# Designing a minibinder against a Streptomyces SH3 domain-containing protein

Target, an SH3 domain-containing protein from Streptomyces (possibly one domain of it): MRGLRPALIGAGIAGALMAAASTAPAQAVSSPAAATHVSPARALLWIPSTGGWIKTCKESTCSKVVYAANRDQLWGIRYENNRFGNRWYQVVTVAGDRGWIWCGNTEAPCHD

Starting binder: DEELMRLNVAGFRRYYRRVRRNGPTPSSLAYLRALRDVMEDEFGDFPGFLEELDAAIAEVEAELAQ

Backbone model:
């Protein structure tokens, strides 16, 4: 299985694992934007970089933290969309650096 | 945020199984310590995860000290 962690295939997998976004119905929608795309979270570990800068925030103009070379393996903590709707992954490198990388510079999904 | 924490716990457990299988190294210890710091910042309200990380670090420290 492509992401050994998920061990699942097909569209039904996302629904089965993430369980409905309504699992925390009370005031839980308090993070609707951040939680909008939690489904790909099962592929958070070992997100391969395809070459790109890890940055201090979720925009291309943010300051650089460290370059993630092609094939570098990243621990993805979460993802969020920036104000333009572009998905960025918050990651930790094997050296322990933390920052944000644009989904297009990774093999992780840009869309659900 | 609890769901996101649980996904990171699952990821940590998968990573740590690999550390155990392959044998810990100074590099894996350094990474566990870095992860511990990051996860305290991100999920410090969930002490169970930090306890698992601390236990793993202690285990690796003891093995590398042999």
């Amino acid at each position: 299985m492509r992401g050994l962690r998920p061990a699942l295939i097909g569209a039904g997998i996302a629904g089965a694992l993430m369980a409905a976004a309504s699992t925390a119905p009370a005031q839980a929608v308090s993070s609707p934007a951040a939680a909008t795309h939690v489904s790909p979270a099962r592929a958070l570990l070992w997100i391969p970089s395809t070459g790109g800068w890890i940055k201090t925030c979720k925009e291309s103009t943010c300051s650089k933290v460290v370059y993630a070379a092609n094939r570098d393996q990243l621990w993805g903590i979460r993802y969020e969309n920036n104000r333009f709707g572009n998905r960025w992954y918050q990651v930790v490198t094997v050296a322990g650096d933390r920052g944000w990388i644009w989904c297009g510079n990774t093999e992780a999904p840009c869309h659900d | 945020d609890e769901e996101l924490m649980r996904l990171n716990v699952a990821g940590f457990r998968r990573y740590y199984r690999r550390v155990r299988r392959n044998g810990p190294t100074p590099s894996s210890l350094a990474y566990l310590r870095a992860l511990r710091d990051v996860m305290e910042d991100e999920f410090g309200d969930f002490p169970g995860f930090l306890e698992e990380l601390d236990a793993a670090i202690a285990e690796v420290e003891a093995e590398l000290a042999q």

All structures and binding outcomes here were computed by prediction, not measured.

## Variant 1

The binder's first replacements were N8->M, Y15->L and L35->I. N8, in helix 1, had hydrogen-bonded to target W75 and the I77 backbone, while Y15 had packed against target W46, and L35, in helix 2, against W75.

The modelled interface deteriorated sharply, leaving no reliable pose. Methionine cannot reproduce asparagine's side-chain hydrogen bonds, which may have contributed.

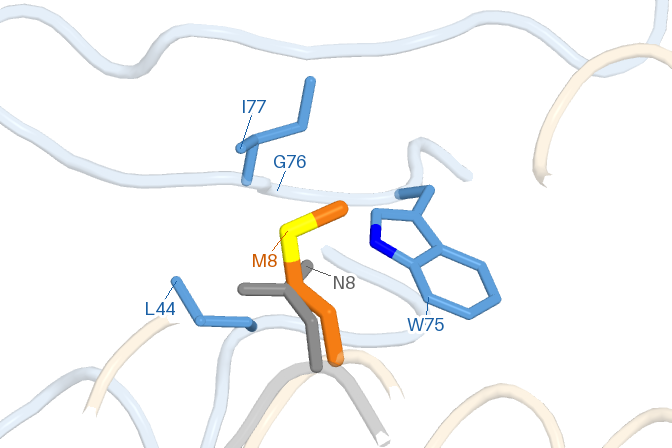
N8->M near target W75, G76 and I77, with the old side chain gray, the new one orange and target residues blue. Here and below, any dashes link polar atoms that lie close in one sampled model; only those that persist from model to model count as bonds in the text.

## Variant 2

Next came F12->L, D41->N and F43->N. Binder F12 had rested on target W75, D41 had formed a salt bridge with target R98, and the loop residue F43 had covered target I77.

The modelled interaction became much weaker, and the binder's placement was uncertain. Losing two aromatic rings and a charge pair together could explain this.

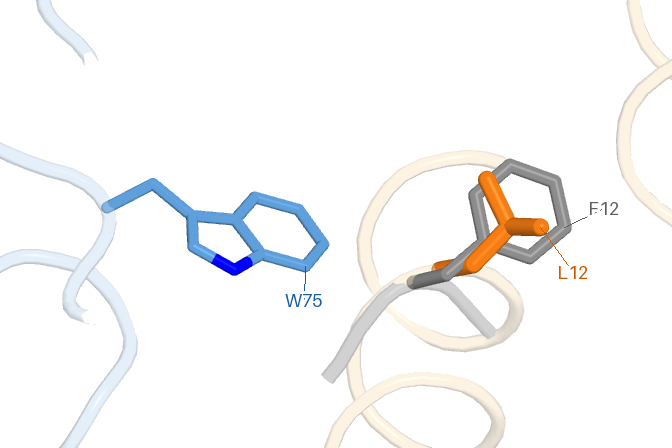
F12->L beside target W75.

## Variant 3

This variant combined N8->Q, Y16->H and Y31->F. Binder N8 had supplied its two hydrogen bonds, Y16 had made no lasting contact, and Y31, in helix 2, had leaned on target V94.

The modelled interface improved greatly, making this the running best. In a shifted pose, binder F31 reached target W46, W75, V92 and V94, while Q8 bonded to target W75 and the G76 backbone. H16 made no lasting contact. Binder A34 met target G96, M39 moved from target W75 to I77, and F12 lost its packing on W75. Removing tyrosine's hydroxyl plausibly let the ring settle among nonpolar neighbours, although no replacement could be credited alone.

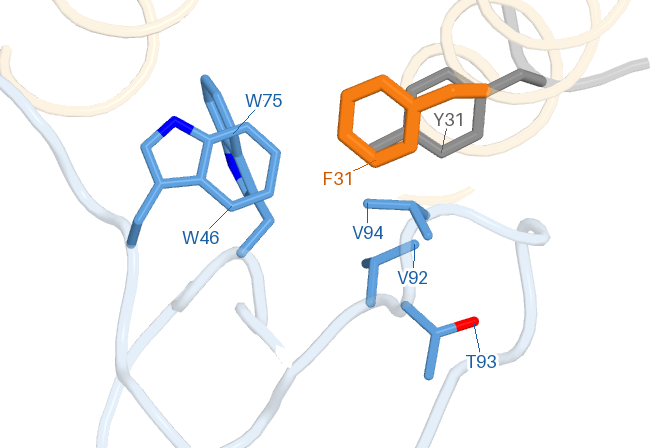
Y31->F among target W46, W75, V92 and V94.

## Variant 4

The running best, now carrying Q8, H16 and F31, received R14->K, S27->P and L35->A. Binder R14 had no stable partner, S27 had grazed target V94, and L35 had lain against target W75.

A large deterioration of the modelled interface followed. A35 still touched W75, P27 brushed target V94 and A95, and K14 remained unpaired. Binder Q8, F12 and V38 gained packing on W75, but M39 left target I77. Alanine may have filled leucine's space poorly, forcing the rearrangement.

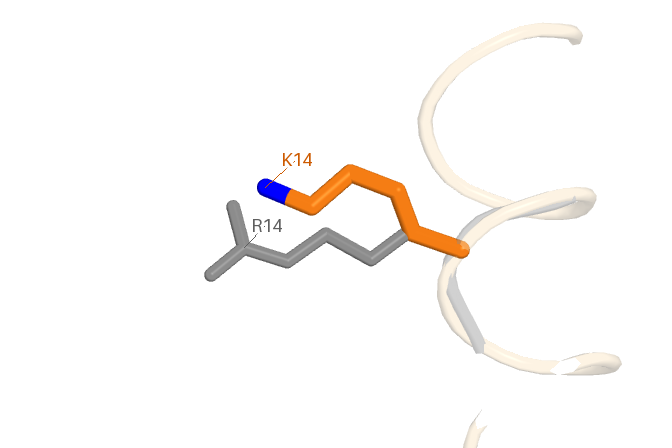
R14->K, with no target residue close enough to draw.

## Variant 5

Here the replacements were L7->E, Q8->T and F31->L. Binder L7 had contacted target R42, Q8 had bonded to target W75 and G76, and F31 had occupied the target's W46, W75, V92 and V94 patch.

The modelled interaction was far weaker, with no dependable pose. Threonine may have been too short for glutamine's bonds, and leucine lacked the ring's broad face.

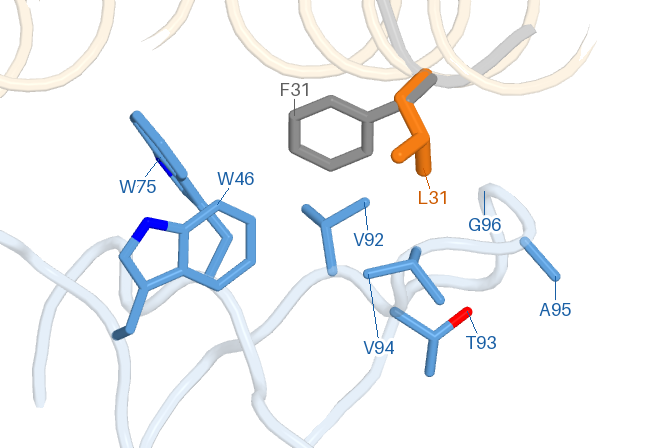
F31->L near target W46, W75, V92 and V94.

## Variant 6

E3->D, F31->E and L35->R were tried together. Binder E3 had no persistent contact, whereas F31 and L35 had both pressed against target W75.

The modelled interface deteriorated severely, and no convincing pose emerged. Two charges facing a nonpolar surface would probably be costly to strip of water.

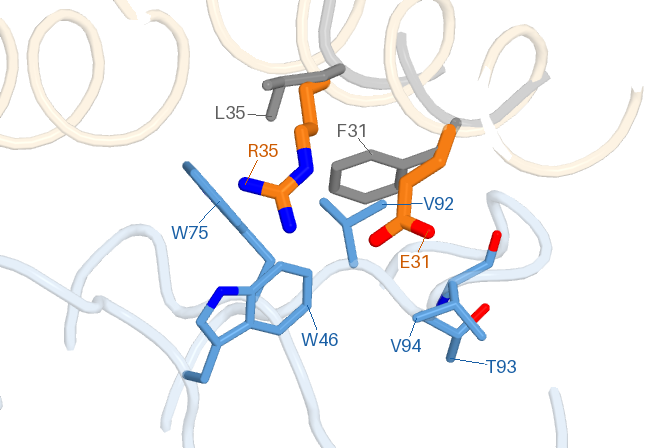
F31->E and L35->R near target W46, W75 and V92.

## Variant 7

This variant carried Q8->I, F31->L and L35->G. All three original binder residues had met target W75, Q8 through a hydrogen bond and the others through packing.

The result was a much weaker modelled interaction without a trustworthy pose. Isoleucine cannot make glutamine's side-chain bonds, while glycine removes packing and tends to destabilize helices, so several causes were plausible.

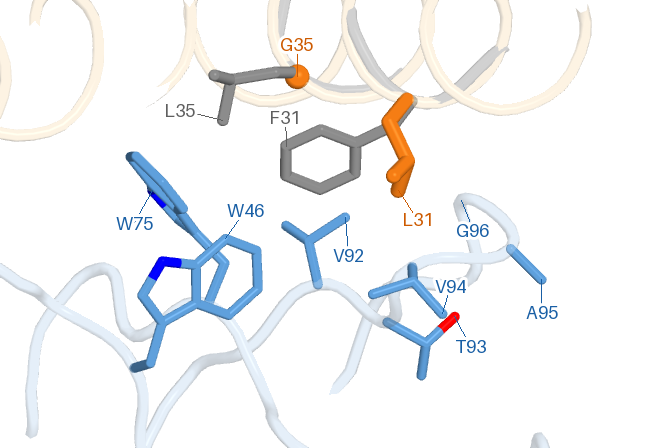
F31->L and L35->G near target W46, W75 and V94.

## Variant 8

The single replacement was E42->D, at the end of the binder's helix 2. E42 had packed against and salt-bridged target R78, and hydrogen-bonded to target Q90.

The modelled interaction got stronger, and this became the running best. D42 kept the same contacts in a shifted pose, so the contacts alone did not explain the gain. Perhaps the shorter side chain held the same charge with less flexibility to lose on binding.

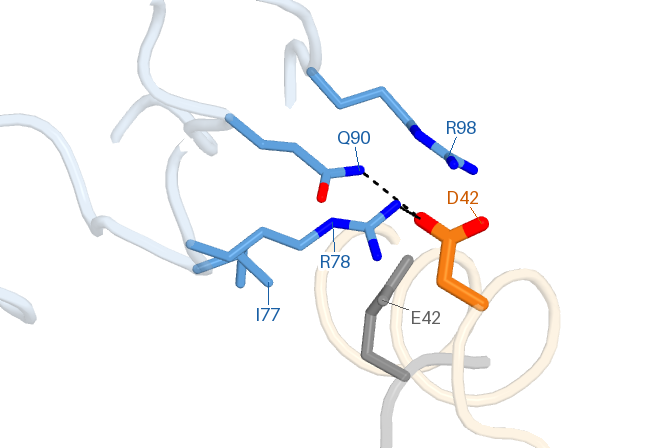
E42->D near target I77, R78, Q90 and R98.

## Variant 9

With D42 carried forward, the binder received F12->Q, F31->H and A34->I. F12 had only skimmed target W75, F31 had filled the nonpolar patch, and A34 had sat against target G96.

The modelled interface deteriorated greatly, and the pose was unresolved. Histidine's ring may have been too polar, or isoleucine too bulky beside G96.

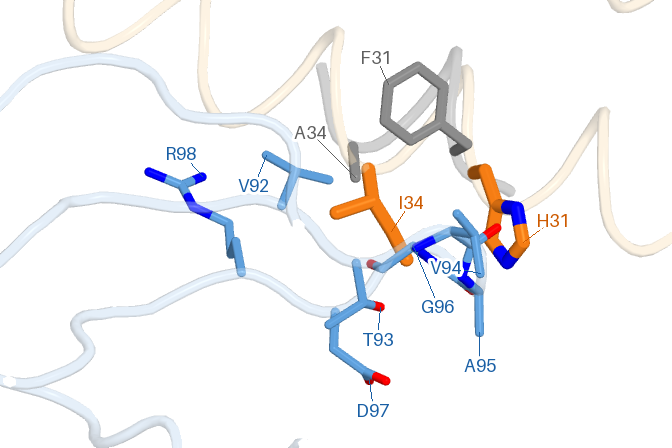
F31->H and A34->I near target V92, V94 and G96.

## Variant 10

R14->E and V38->L accompanied the reversal D42->E. Binder R14 had no regular partner, V38 had packed against target I77 and R98, and D42 had engaged target R78 and Q90.

The modelled interaction got weaker. E14 stayed unpaired, and L38 added a contact with Q90 as the pose moved. E42 kept the salt bridge but packed against Q90 instead of hydrogen-bonding to it. The decline agreed with variant 8's preference for aspartate, though the other replacements may have contributed.

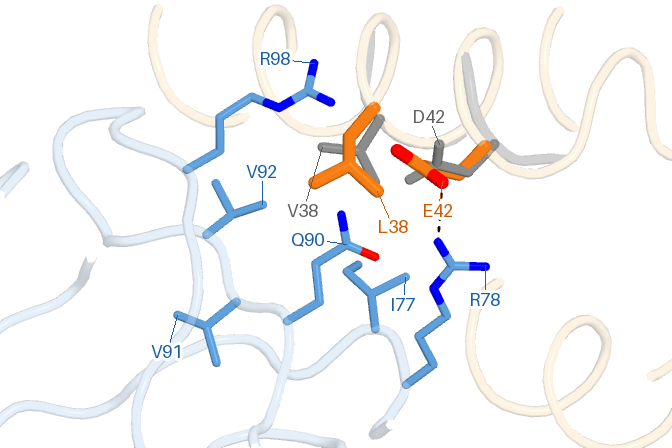
V38->L and D42->E near target I77, R78, Q90 and R98.

## Variant 11

The replacements were E3->Y, R18->K and V38->F. Binder E3 had no consistent contact, R18 had lightly touched target W46, and V38 had nestled against target I77 and R98.

The modelled interface deteriorated badly, yielding no credible pose. A phenyl ring may have overcrowded valine's space.

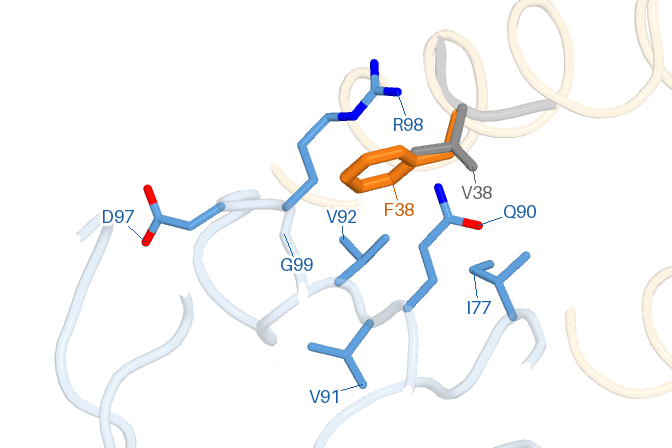
V38->F near target I77, Q90, V92 and R98.

## Variant 12

This variant joined L4->E, A34->P and D42->N. Binder L4 had brushed target I9, I77 and R78, A34 had contacted target G96, and D42 had paired with R78 and Q90.

The modelled interaction weakened greatly. E4 merely grazed target A41, P34 stayed on G96, and N42 touched I77 and hydrogen-bonded to R78 without a salt bridge. Binder D41 lost its bridge to target R98, S27 its bond to the target V94 backbone, and F43 its packing on I77. Charge loss and a proline within helix 2 were both plausible causes.

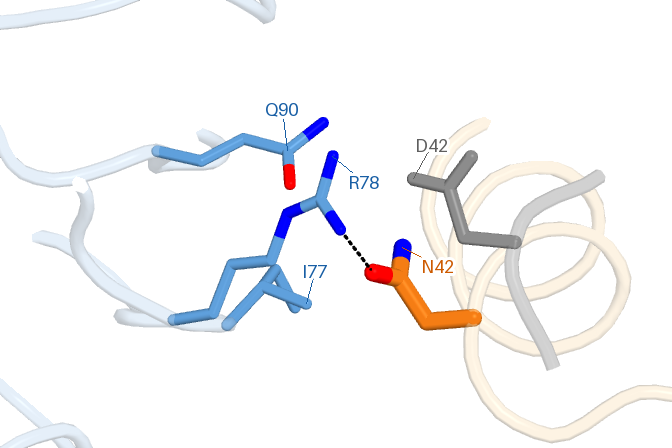
D42->N beside target I77, R78 and Q90.

## Variant 13

E3->R, L4->W and R14->K all lay in the binder's helix 1. Only L4 had touched the target with any regularity, lightly, at I9, I77 and R78.

The modelled interface deteriorated substantially. R3 and K14 found no steady partners, but W4 packed against target A43, L44, G76 and I77 and bonded to the I77 backbone. Binder Q8 gained packing on target W75, while S27 lost target V94 and M39 lost I77. Accommodating tryptophan may have displaced helix 2.

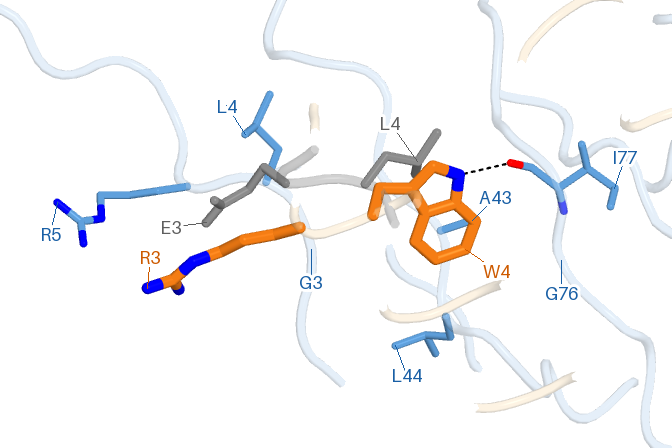
L4->W and E3->R near target A43, L44, G76 and I77.

## Variant 14

G11->Q, F31->L and L35->W came next. Binder G11, in helix 1, had just reached target L45 and W75, while F31 and L35 had packed against W75.

The modelled interaction was much weaker and gave no reliable pose. Added bulk at 11 and 35 may have crowded W75, alongside the loss of the ring at 31.

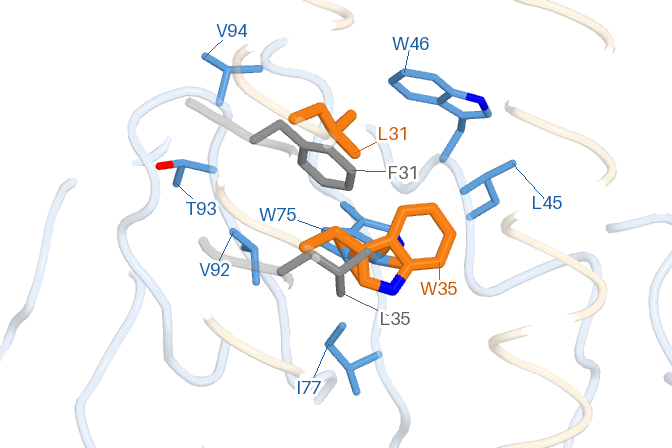
F31->L and L35->W near target W46, W75 and V92.

## Variant 15

G11->E was tested alone, replacing the binder glycine that had skimmed target L45 and W75.

The modelled interface deteriorated steeply. E11 packed against target L45, W46 and W75 and hydrogen-bonded to W46, but the pose shifted. Binder L4 gained target A41, while Q8 and M39 both lost target I77. Glycine probably allowed a close approach that a long, charged side chain prevented, despite its extra contacts.

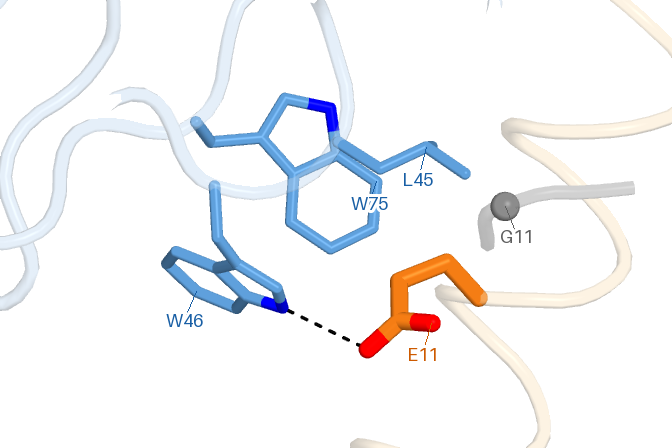
G11->E beside target L45, W46 and W75.

## Variant 16

F31->R was also tested alone. Binder F31 had contacted target W46, W75, V92 and V94.

The modelled interaction became far weaker, with no secure placement. Although arginine can stack on tryptophan, this patch apparently needed an uncharged, hydrophobic ring.

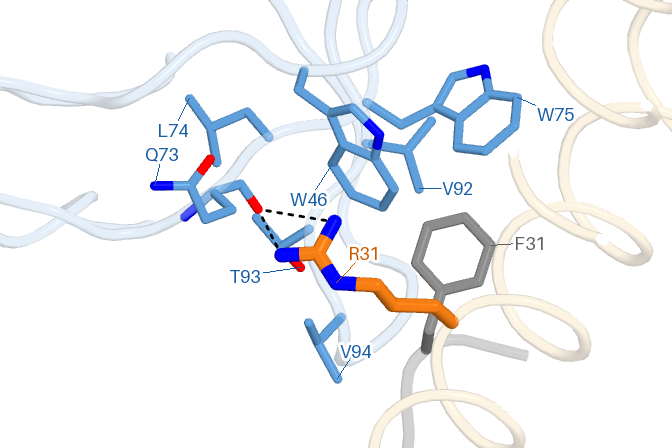
F31->R near target W46, W75, V92 and V94.

## Variant 17

This variant combined Y15->E, F31->Y and F43->L. Binder Y15 had rested on target W75, F31 on the nonpolar patch, and F43 on target I77 and R78.

The modelled interface deteriorated heavily, leaving the pose uncertain. Tyrosine at 31 had been tolerated in the starting binder, so losing the rings at 15 and 43 probably contributed.

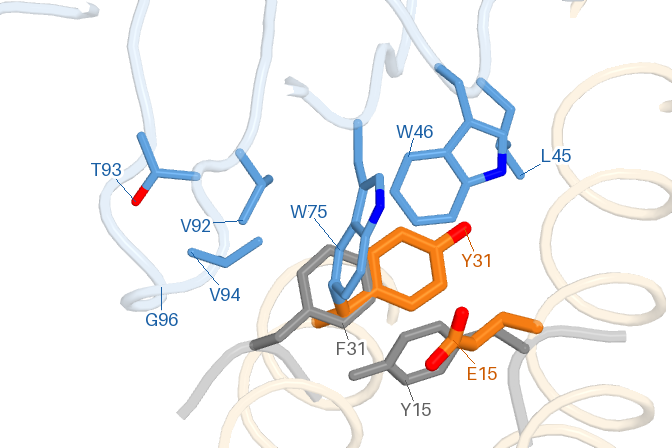
F31->Y and Y15->E near target W46, W75 and V94.

## What the target wants from a binder

Variant 8 was the overall best, carrying N8->Q, Y16->H, Y31->F and E42->D. Its modelled interface was confidently placed and greatly improved over the start.

Final binder: DEELMRLQVAGFRRYHRRVRRNGPTPSSLAFLRALRDVMEDDFGDFPGFLEELDAAIAEVEAELAQ

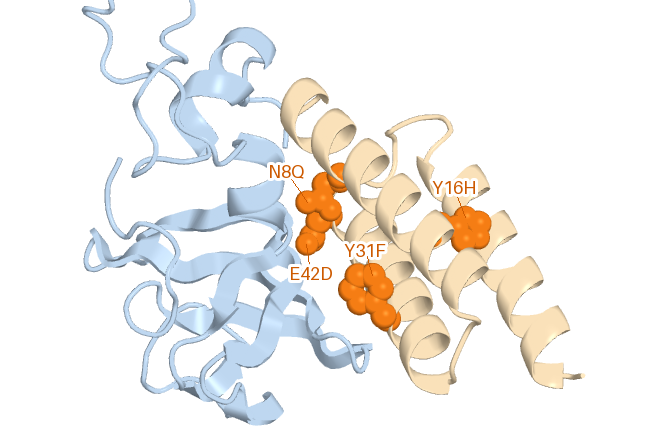
The final complex, with the target pale blue, the binder pale orange and side chains differing from the start as orange spheres.

The predictions favored nonpolar cover around target W75: phenylalanine at binder position 31, supported by Y15 and L35. Binder V38, M39 and F43 covered target I77. They also favored glutamine at binder position 8, bonding to target W75 and G76, and acids facing the target's arginines, D41 at R98 and D42 at R78. Small binder residues suited close approaches: G11 near target L45, A34 at G96, and S27 bonding to the V94 backbone.

Single replacements supported aspartate over glutamate at 42 and argued against glutamate at 11 and arginine at 31; the other preferences rested on contacts and combined replacements. Overall, the predictions favored avoiding charge against the tryptophan patch, proline within helix 2, and bulk that added local contacts while disturbing the rest of the interface.